The target was the Filamentation induced by cAMP protein Fic-like C-terminal domain-containing protein from Bacteroidales.

Target sequence: MRNQSLQTAQIPPHHYPTTDTVTDTVTDTVADTVKALLEVMGDRIMSRSEIMQELGLKHKTHFLESYLNPAIQLGLIEPTKKPNHPRQKYRQKKSKI

Starting nanobody, numbered sequentially along the chain: QVQLVETGGGLVQAGGSLRLSCAASGNTFGLTTMGWYRQAPGKQRELVAAIDILDRTKYADSVQGRFTISRDNAKNAVYLQMNSLTPEDTAVYFCNAERGRPGPGAEPEDYWGQGTQVTVSS

Backbone model:
């Protein structure tokens, strides 16, 4: 008897892909953008600007909406300092793998 | 609500191969780790293989080198290629998917398929 939770988690709806950073020849999905963020970070503890620089992104709103905030909401990264800390940094949460 | 549907099970002779597929449907946003577990009669369910959003994989020792897990994020699907099958691989195979939750230390939510029977005859 395997009981799965049937409760749907509240996940922010996808926003339309932006055209201001179209450097990828494939469709940008939240899965693709979050994967790129995690690959750049590895095991490092990084600030928003450090992650943006490694991703080659120039537009902060696009980075926040398509990369950082989805990764936080999916539970894949976590802040390392107090909420609203002026020099917040992030790390990947531990994987079962 | 996420539904996981396994296909590809069946009867195969020892030494043969099968490919299992699992498709996720419903509210699939946020599924991060997917995998396969199996349960033989009279035994506890055990991990067979898992794959995360970065394509990192983990295999049970008993299947390492014979089974390969892969995923297609666009289709929300996970696959298990099973080669060099033996009668000891006979079991019901279950697809599993985890939905991540925000917050330090928050545990993911698990979803399970109904299972597909794999029977390996000698």
């Amino acid at each position: 008897m395997r009981n799965q939770s049937l409760q749907t988690a509240q996940i922010p709806p996808h926003h339309y892909p932006t055209t201001d950073t179209v450097t990828d020849t494939v469709t940008d999905t939240v899965a693709d953008t979050v994967k790129a963020l995690l690959e750049v970070m590895g095991d490092r503890i990084m600030s928003r600007s450090e992650i943006m620089q490694e991703l080659g992104l120039k537009h902060k709103t696009h980075f926040l909406e398509s990369y950082l905030n989805p990764a936080i909401q999916l539970g894949l990264i976590e802040p390392t300092k107090k909420p609203n800390h002026p020099r917040q940094k992030y790390r990947q949460k531990k994987s079962k793998i | 609500q996420v539904q996981l549907v396994e296909t590809g099970g069946g009867l195969v002779q020892a030494g043969g191969s099968l490919r299992l597929s699992c498709a996720a449907s419903g509210n699939t946003f946020g599924l991060t780790t997917m995998g396969w577990y199996r349960q033989a009669p009279g035994k506890q369910r055990e991990l067979v293989a898992a794959i995360d959003i970065l394509d990192r994989t983990k295999y049970a020792d008993s299947v390492q080198g014979r089974f390969t897990i892969s995923r297609d994020n666009a289709k929300n699907a996970v696959y298990l290629q099973m080669n060099s099958l033996t009668p000891e691989d006979t079991a019901v195979y279950f697809c599993n998917a985890e939905r991540g939750r925000p917050g330090p230390g928050a545990e993911p939510e698990d979803y399970w398929g109904q299972g597909t029977q794999v029977t390996v005859s000698s």

All structures and outcomes described here were computed, and none was measured.

The first round made the edit Thr32Ile in the binder's CDR1, where threonine lay against target Leu76. Introducing it was predicted to raise binding. Isoleucine kept the Leu76 contact and also reached target Leu74, probably because a larger, fully nonpolar side chain suited this pair of leucines. The variant became the template, the best design so far and the basis for further edits.

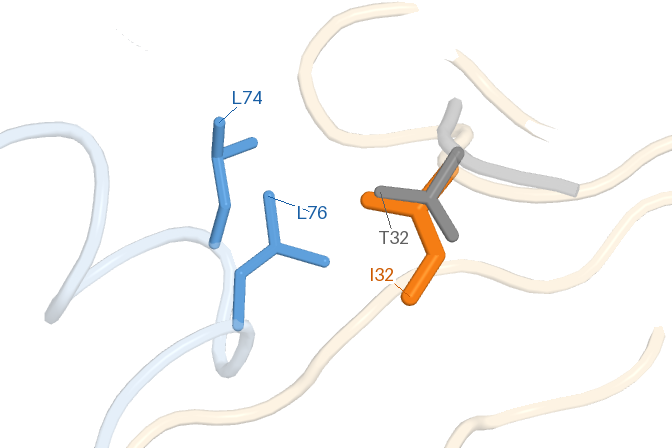
Thr32Ile beside target Leu74 and Leu76, with the old side chain in gray, the new one in orange and target residues in blue. Here and below, any dashes link polar atoms that lie close in one sampled model; only those that persist from model to model count as bonds in the text.

Round 2 tested Glu98Arg in CDR3, where glutamate rested against target Lys96 and formed a salt bridge with it. Compared with the template, the variant was predicted to be far worse, and it could not be placed reliably on the target. Reversing the charge probably turned an attraction to the lysine into a repulsion. Glu98 was retained.

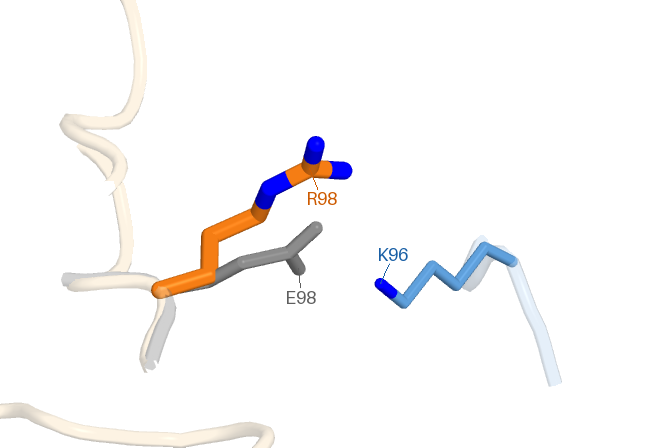
Glu98Arg near target Lys96, with the variant overlaid on the template's pose.

In round 3, Arg56Ile replaced a CDR2 arginine that only grazed target Gln92, Ser95 and Ile97. The computed result was a large regression from the template. Isoleucine kept just a faint contact with Ile97, and the binder shifted. Binder Thr33 gained a contact with Ile97, but framework Tyr37 lost its hydrogen bond to target Lys96, and binder Pro104 left target Pro79. The long, polar arginine may have mattered more to orientation than its light contacts suggested.

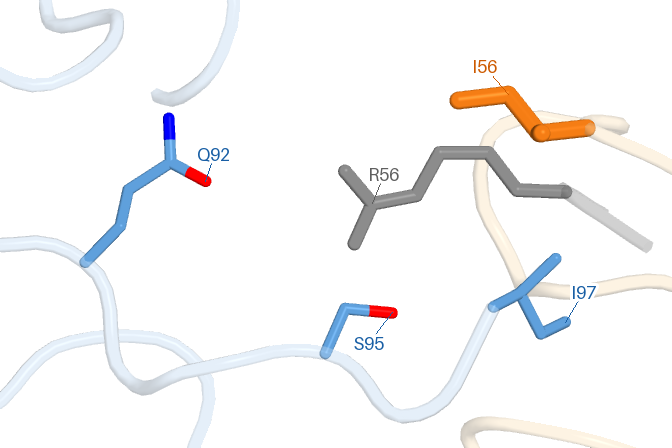
Arg56Ile with target Gln92, Ser95 and Ile97.

Round 4 combined Ile51Thr in CDR2 with Arg101Tyr in CDR3. Ile51 had brushed target Ile97, and Arg101 had made a backbone hydrogen bond to target Lys93. Under these edits, predicted affinity fell sharply, and no dependable binding arrangement emerged. Threonine may have weakened the packing beneath CDR2, or the aromatic ring may have disturbed CDR3, but the two effects could not be separated.

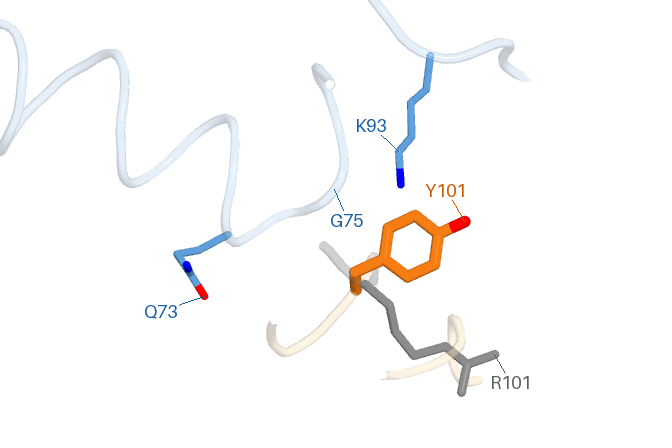
Arg101Tyr overlaid on the template's pose, near target Gln73, Gly75 and Lys93.

Round 5 examined Gly103Ala, at a CDR3 glycine whose backbone was hydrogen bonded to target Lys93. The prediction pointed to a large loss in affinity, with the binder's position left uncertain. Since only a methyl group had been added, the loop probably needed either a backbone conformation favored by glycine or the close approach that it allows.

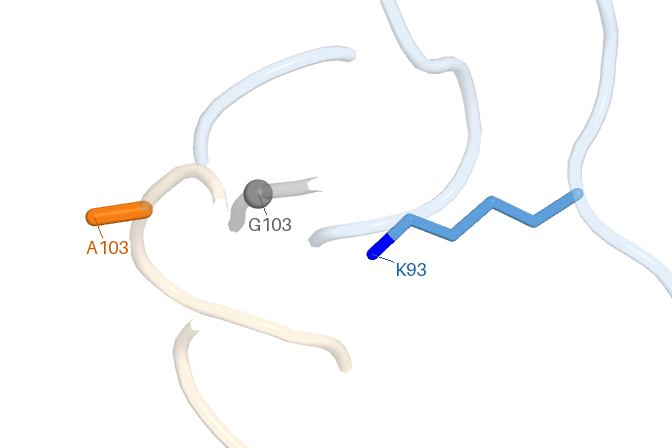
Gly103Ala overlaid on the template's pose, beside target Lys93.

Round 6 made Leu54Val in CDR2, where leucine contacted Lys35 and Leu38 on a target helix. According to the model, the edit boosted affinity. Valine held both contacts and added target Val34, while binder Arg56 gained a hydrogen bond to target Gln92. The shorter, branched side chain may have let CDR2 settle more snugly against the helix. This variant became the template.

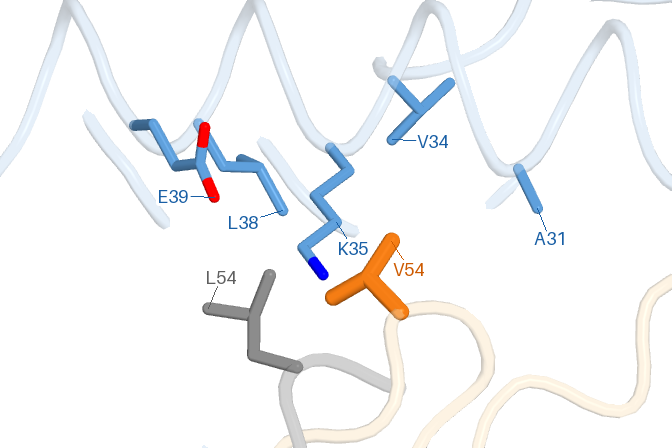
Leu54Val among target Ala31, Val34, Lys35, Leu38 and Glu39.

Round 7 paired Ile51Asp with Gly103Lys, altering a residue at the fringe of target Ile97 and the glycine bonded to target Lys93. Introducing the pair was predicted to lower binding greatly, and the complex could not be modelled with confidence. Losing the glycine could have been enough, as round 5 suggested, although a charge at the formerly hydrophobic position 51 may have added to the cost.

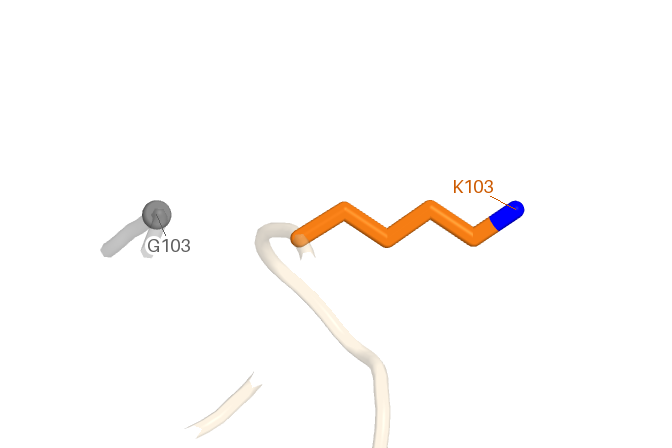
Gly103Lys overlaid on the template's pose, with no target residue near enough to draw.

In round 8, Thr33Ile changed a CDR1 threonine that sat against target Lys96. Relative to the template, the modelled outcome was far worse. Isoleucine touched both Lys96 and Ile97, binder Ile53 and Asn73 reached target Ala31, and binder Asp55 formed a salt bridge with target Lys35. However, binder Tyr37, Lys58 and Asn96 all lost their hydrogen bonds to Lys96. The bulkier nonpolar group probably disrupted a polar network worth more than the new contacts.

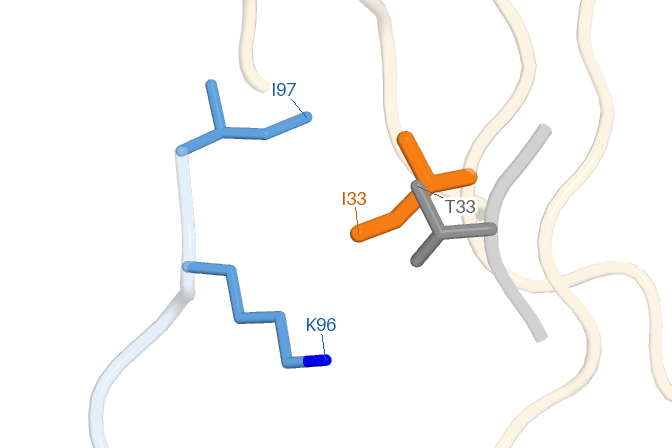
Thr33Ile beside target Lys96 and Ile97.

Round 9 introduced Arg101Val and Asp110Glu, both in CDR3. Arg101 bonded through its backbone to target Lys93, whereas Asp110 had no consistent partner on the target. The computed result was essentially no change from the template. Valine preserved the backbone bond, and Glu110 likewise found no partner, suggesting that the arginine side chain was dispensable. The pair was not carried forward.

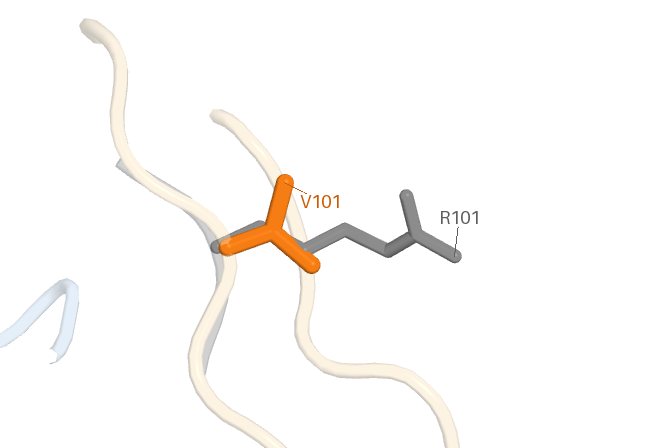
Arg101Val with the earlier binder overlaid on the new pose and no target residue within drawing range.

Round 10 tested Gly103Ile with Ala106Arg, at two CDR3 positions that both made backbone hydrogen bonds to target Lys93. Under these edits, expected affinity dropped steeply. Neither new residue kept a stable hold on the target, and the hydrogen bonds from binder Tyr37, Lys58 and Asn96 to target Lys96 disappeared. The larger side chains probably reshaped the loop, though the part played by Ala106Arg was not isolated.

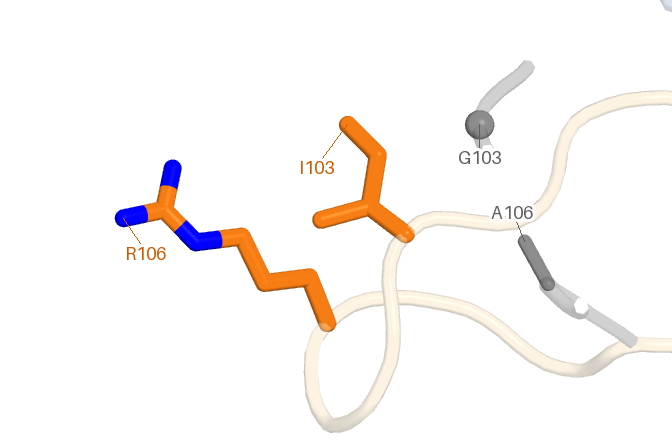
Gly103Ile and Ala106Arg with the earlier binder overlaid on the new pose and no target residue close enough to show.

Round 11 made Phe29Tyr in CDR1. Phenylalanine had touched target Val30 and Leu74 in the starting design but had no persistent contact in the current template. The prediction indicated no real difference in affinity. Tyrosine reached target Gln10, a contact that apparently added little, and the template stayed as it was.

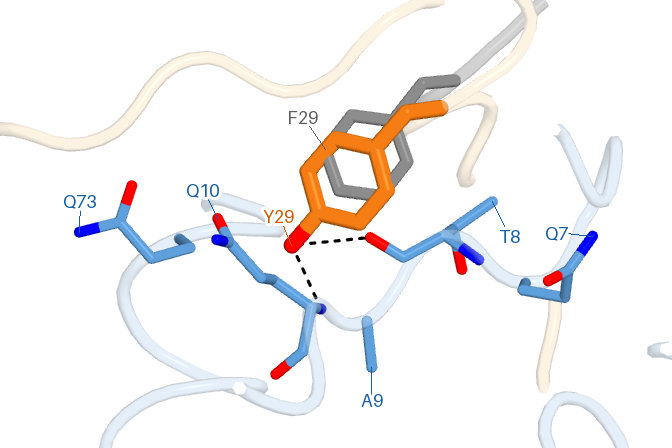
Phe29Tyr with target Gln7, Thr8, Ala9, Gln10 and Gln73.

Round 12 combined Phe29Gln, at that unengaged CDR1 position, with Arg101Val, at the residue whose backbone bonded to target Lys93. According to the model, the pair increased affinity. The binder shifted, but Gln29 made no lasting contact and Val101 kept the same bond, so the contacts did not explain the gain. Replacing an exposed aromatic ring with a polar group may have helped, although neither edit was tested alone. Both entered the template.

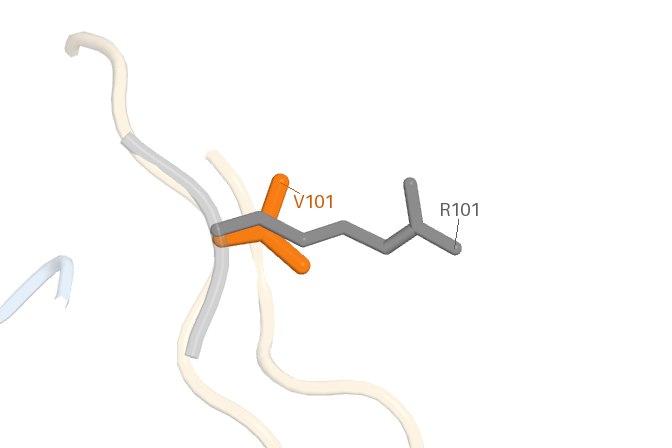
Arg101Val, with no target residue near enough to draw.

In round 13, Pro102Asn replaced a CDR3 proline that leaned on target Gln73. Introducing it was predicted to lower binding. Asparagine contacted target Ile72 as well as Gln73, so lost contact at this position was not the explanation. Proline restricts the backbone, and its removal may have left the loop less well prepared for binding.

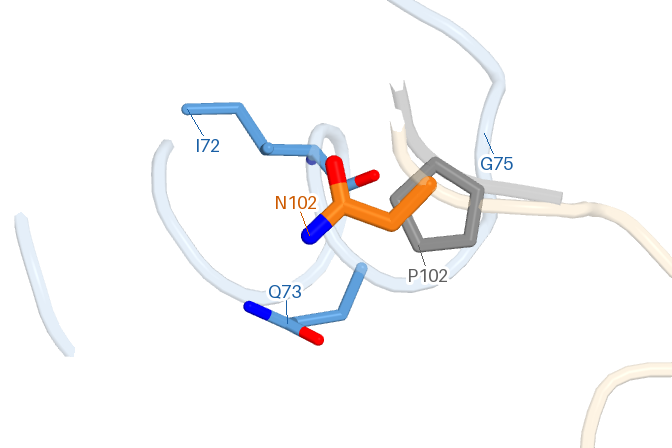
Pro102Asn beside target Ile72, Gln73 and Gly75.

Round 14 examined Lys58Gly in CDR2, where lysine made a hydrogen bond to the backbone of target Lys96 and lay along target Ile97. Variant and template were computed to be about equivalent. The binder moved, and glycine retained only a glancing contact with Ile97. The lysine's interactions therefore seemed either modest in value or offset by the movement. The edit was not adopted.

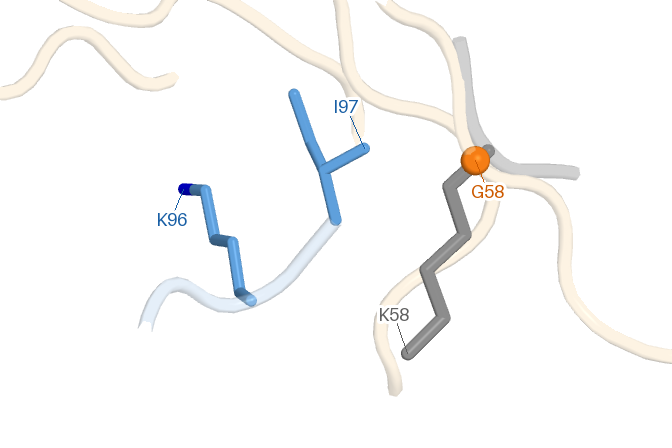
Lys58Gly with target Lys96 and Ile97.

Round 15 paired Ile32Tyr with Pro102Phe. Ile32 had nestled against target Leu74 and Leu76, and Pro102 against target Gln73. The predicted result was a severe regression from the template, with no trustworthy placement of the binder. Two aromatic rings may have overcrowded this stretch of the target, and losing proline may also have loosened CDR3, but neither edit could be blamed individually.

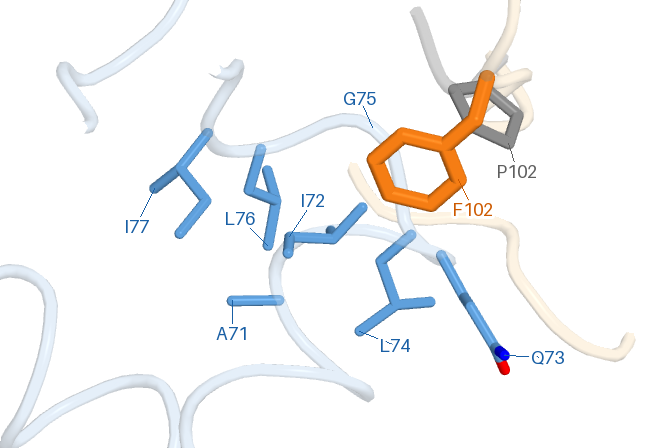
Pro102Phe overlaid on the template's pose, with target residues Ala71 through Ile77.

Round 16 tested Arg56Phe, at the CDR2 arginine now hydrogen bonded to target Gln92. Under this edit, modelled affinity moved far downward. Phenylalanine found no regular contact, and the binder repositioned. Binder Asp110 gained a salt bridge with target Lys96, while binder Thr33 lost its packing against that lysine and binder Lys58 lost its bond to the lysine's backbone. As with isoleucine, a hydrophobic replacement seemed unable to maintain the orientation that arginine supported.

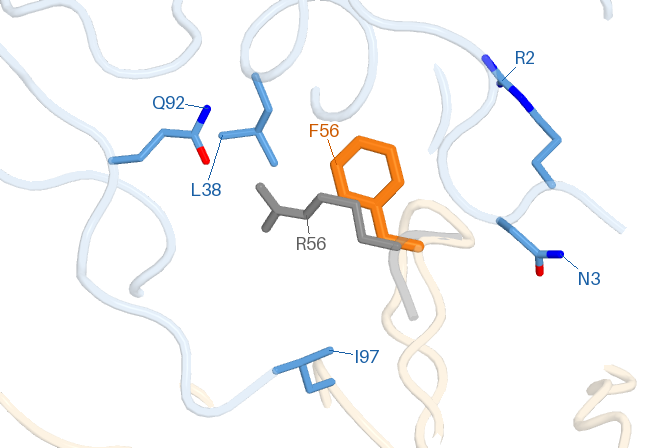
Arg56Phe with target Arg2, Asn3, Leu38, Gln92 and Ile97.

Round 17 made Pro102Lys, at the CDR3 proline resting on target Gln73. The prediction pointed to a loss in affinity. Lysine touched target Ile72 and Gln73, and the binder shifted. The result echoed that for asparagine and suggested that proline's constraint on the loop mattered more than extra reach.

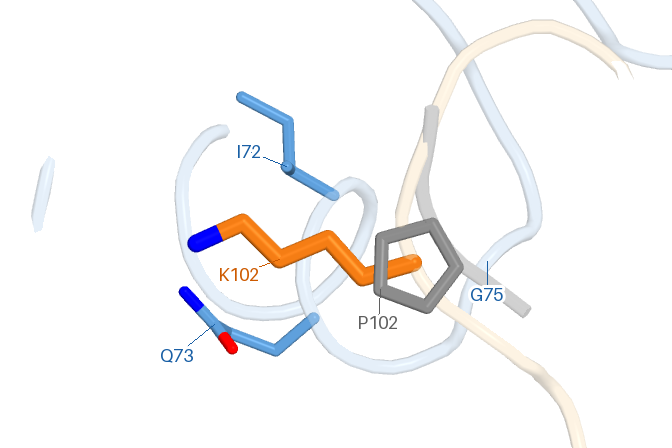
Pro102Lys beside target Ile72, Gln73 and Gly75.

The best design overall was the template from round 12, carrying Phe29Gln, Thr32Ile, Leu54Val and Arg101Val. It was predicted to bind far better than the starting nanobody, with moderate confidence in the modelled interface.

Final sequence: QVQLVETGGGLVQAGGSLRLSCAASGNTQGLITMGWYRQAPGKQRELVAAIDIVDRTKYADSVQGRFTISRDNAKNAVYLQMNSLTPEDTAVYFCNAERGVPGPGAEPEDYWGQGTQVTVSS

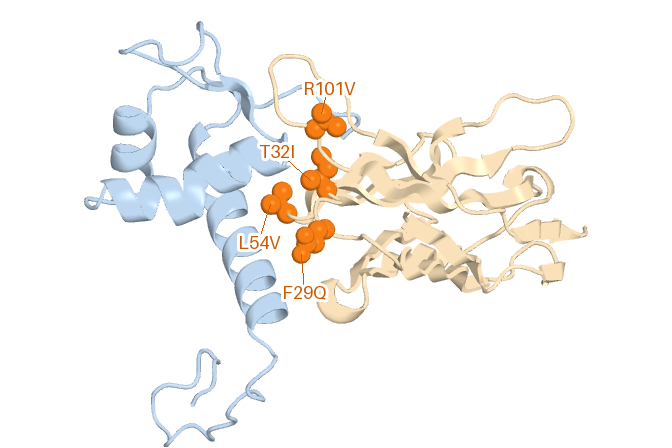
The whole final complex, with the target in pale blue, the binder in pale orange and the side chains that differ from the start as orange spheres.

Taken together, the predictions favored a binder that surrounded target Lys96 with polar partners: an acidic residue at 98, hydrogen bonds from Tyr37 and Asn96, and a small threonine at 33. Binder Ala50, Asp52 and Lys58 lined the neighboring target Ile97, although the side chain at 58 appeared expendable. On the target's hydrophobic patches, the predictions favored moderately sized, branched side chains, with binder Ile32 against Leu74 and Leu76, binder Ile53 against Leu76, and binder Val54 against the helix bearing Val34, Lys35 and Leu38.

In CDR3, the predictions favored preserving Pro102 and Gly103, probably to shape a loop whose backbone bonded to target Lys93 and Glu78 and whose Pro104 met target Pro79. Valine sufficed at binder position 101, and position 29 did not need an aromatic ring. The changes to avoid were charge reversal at 98, hydrophobic replacement of Arg56, added nonpolar bulk at 33, loss of the proline at 102 and addition of a side chain at 103. New contacts alone were a poor guide to predicted affinity, particularly when they came at the expense of the hydrogen bonds around target Lys96.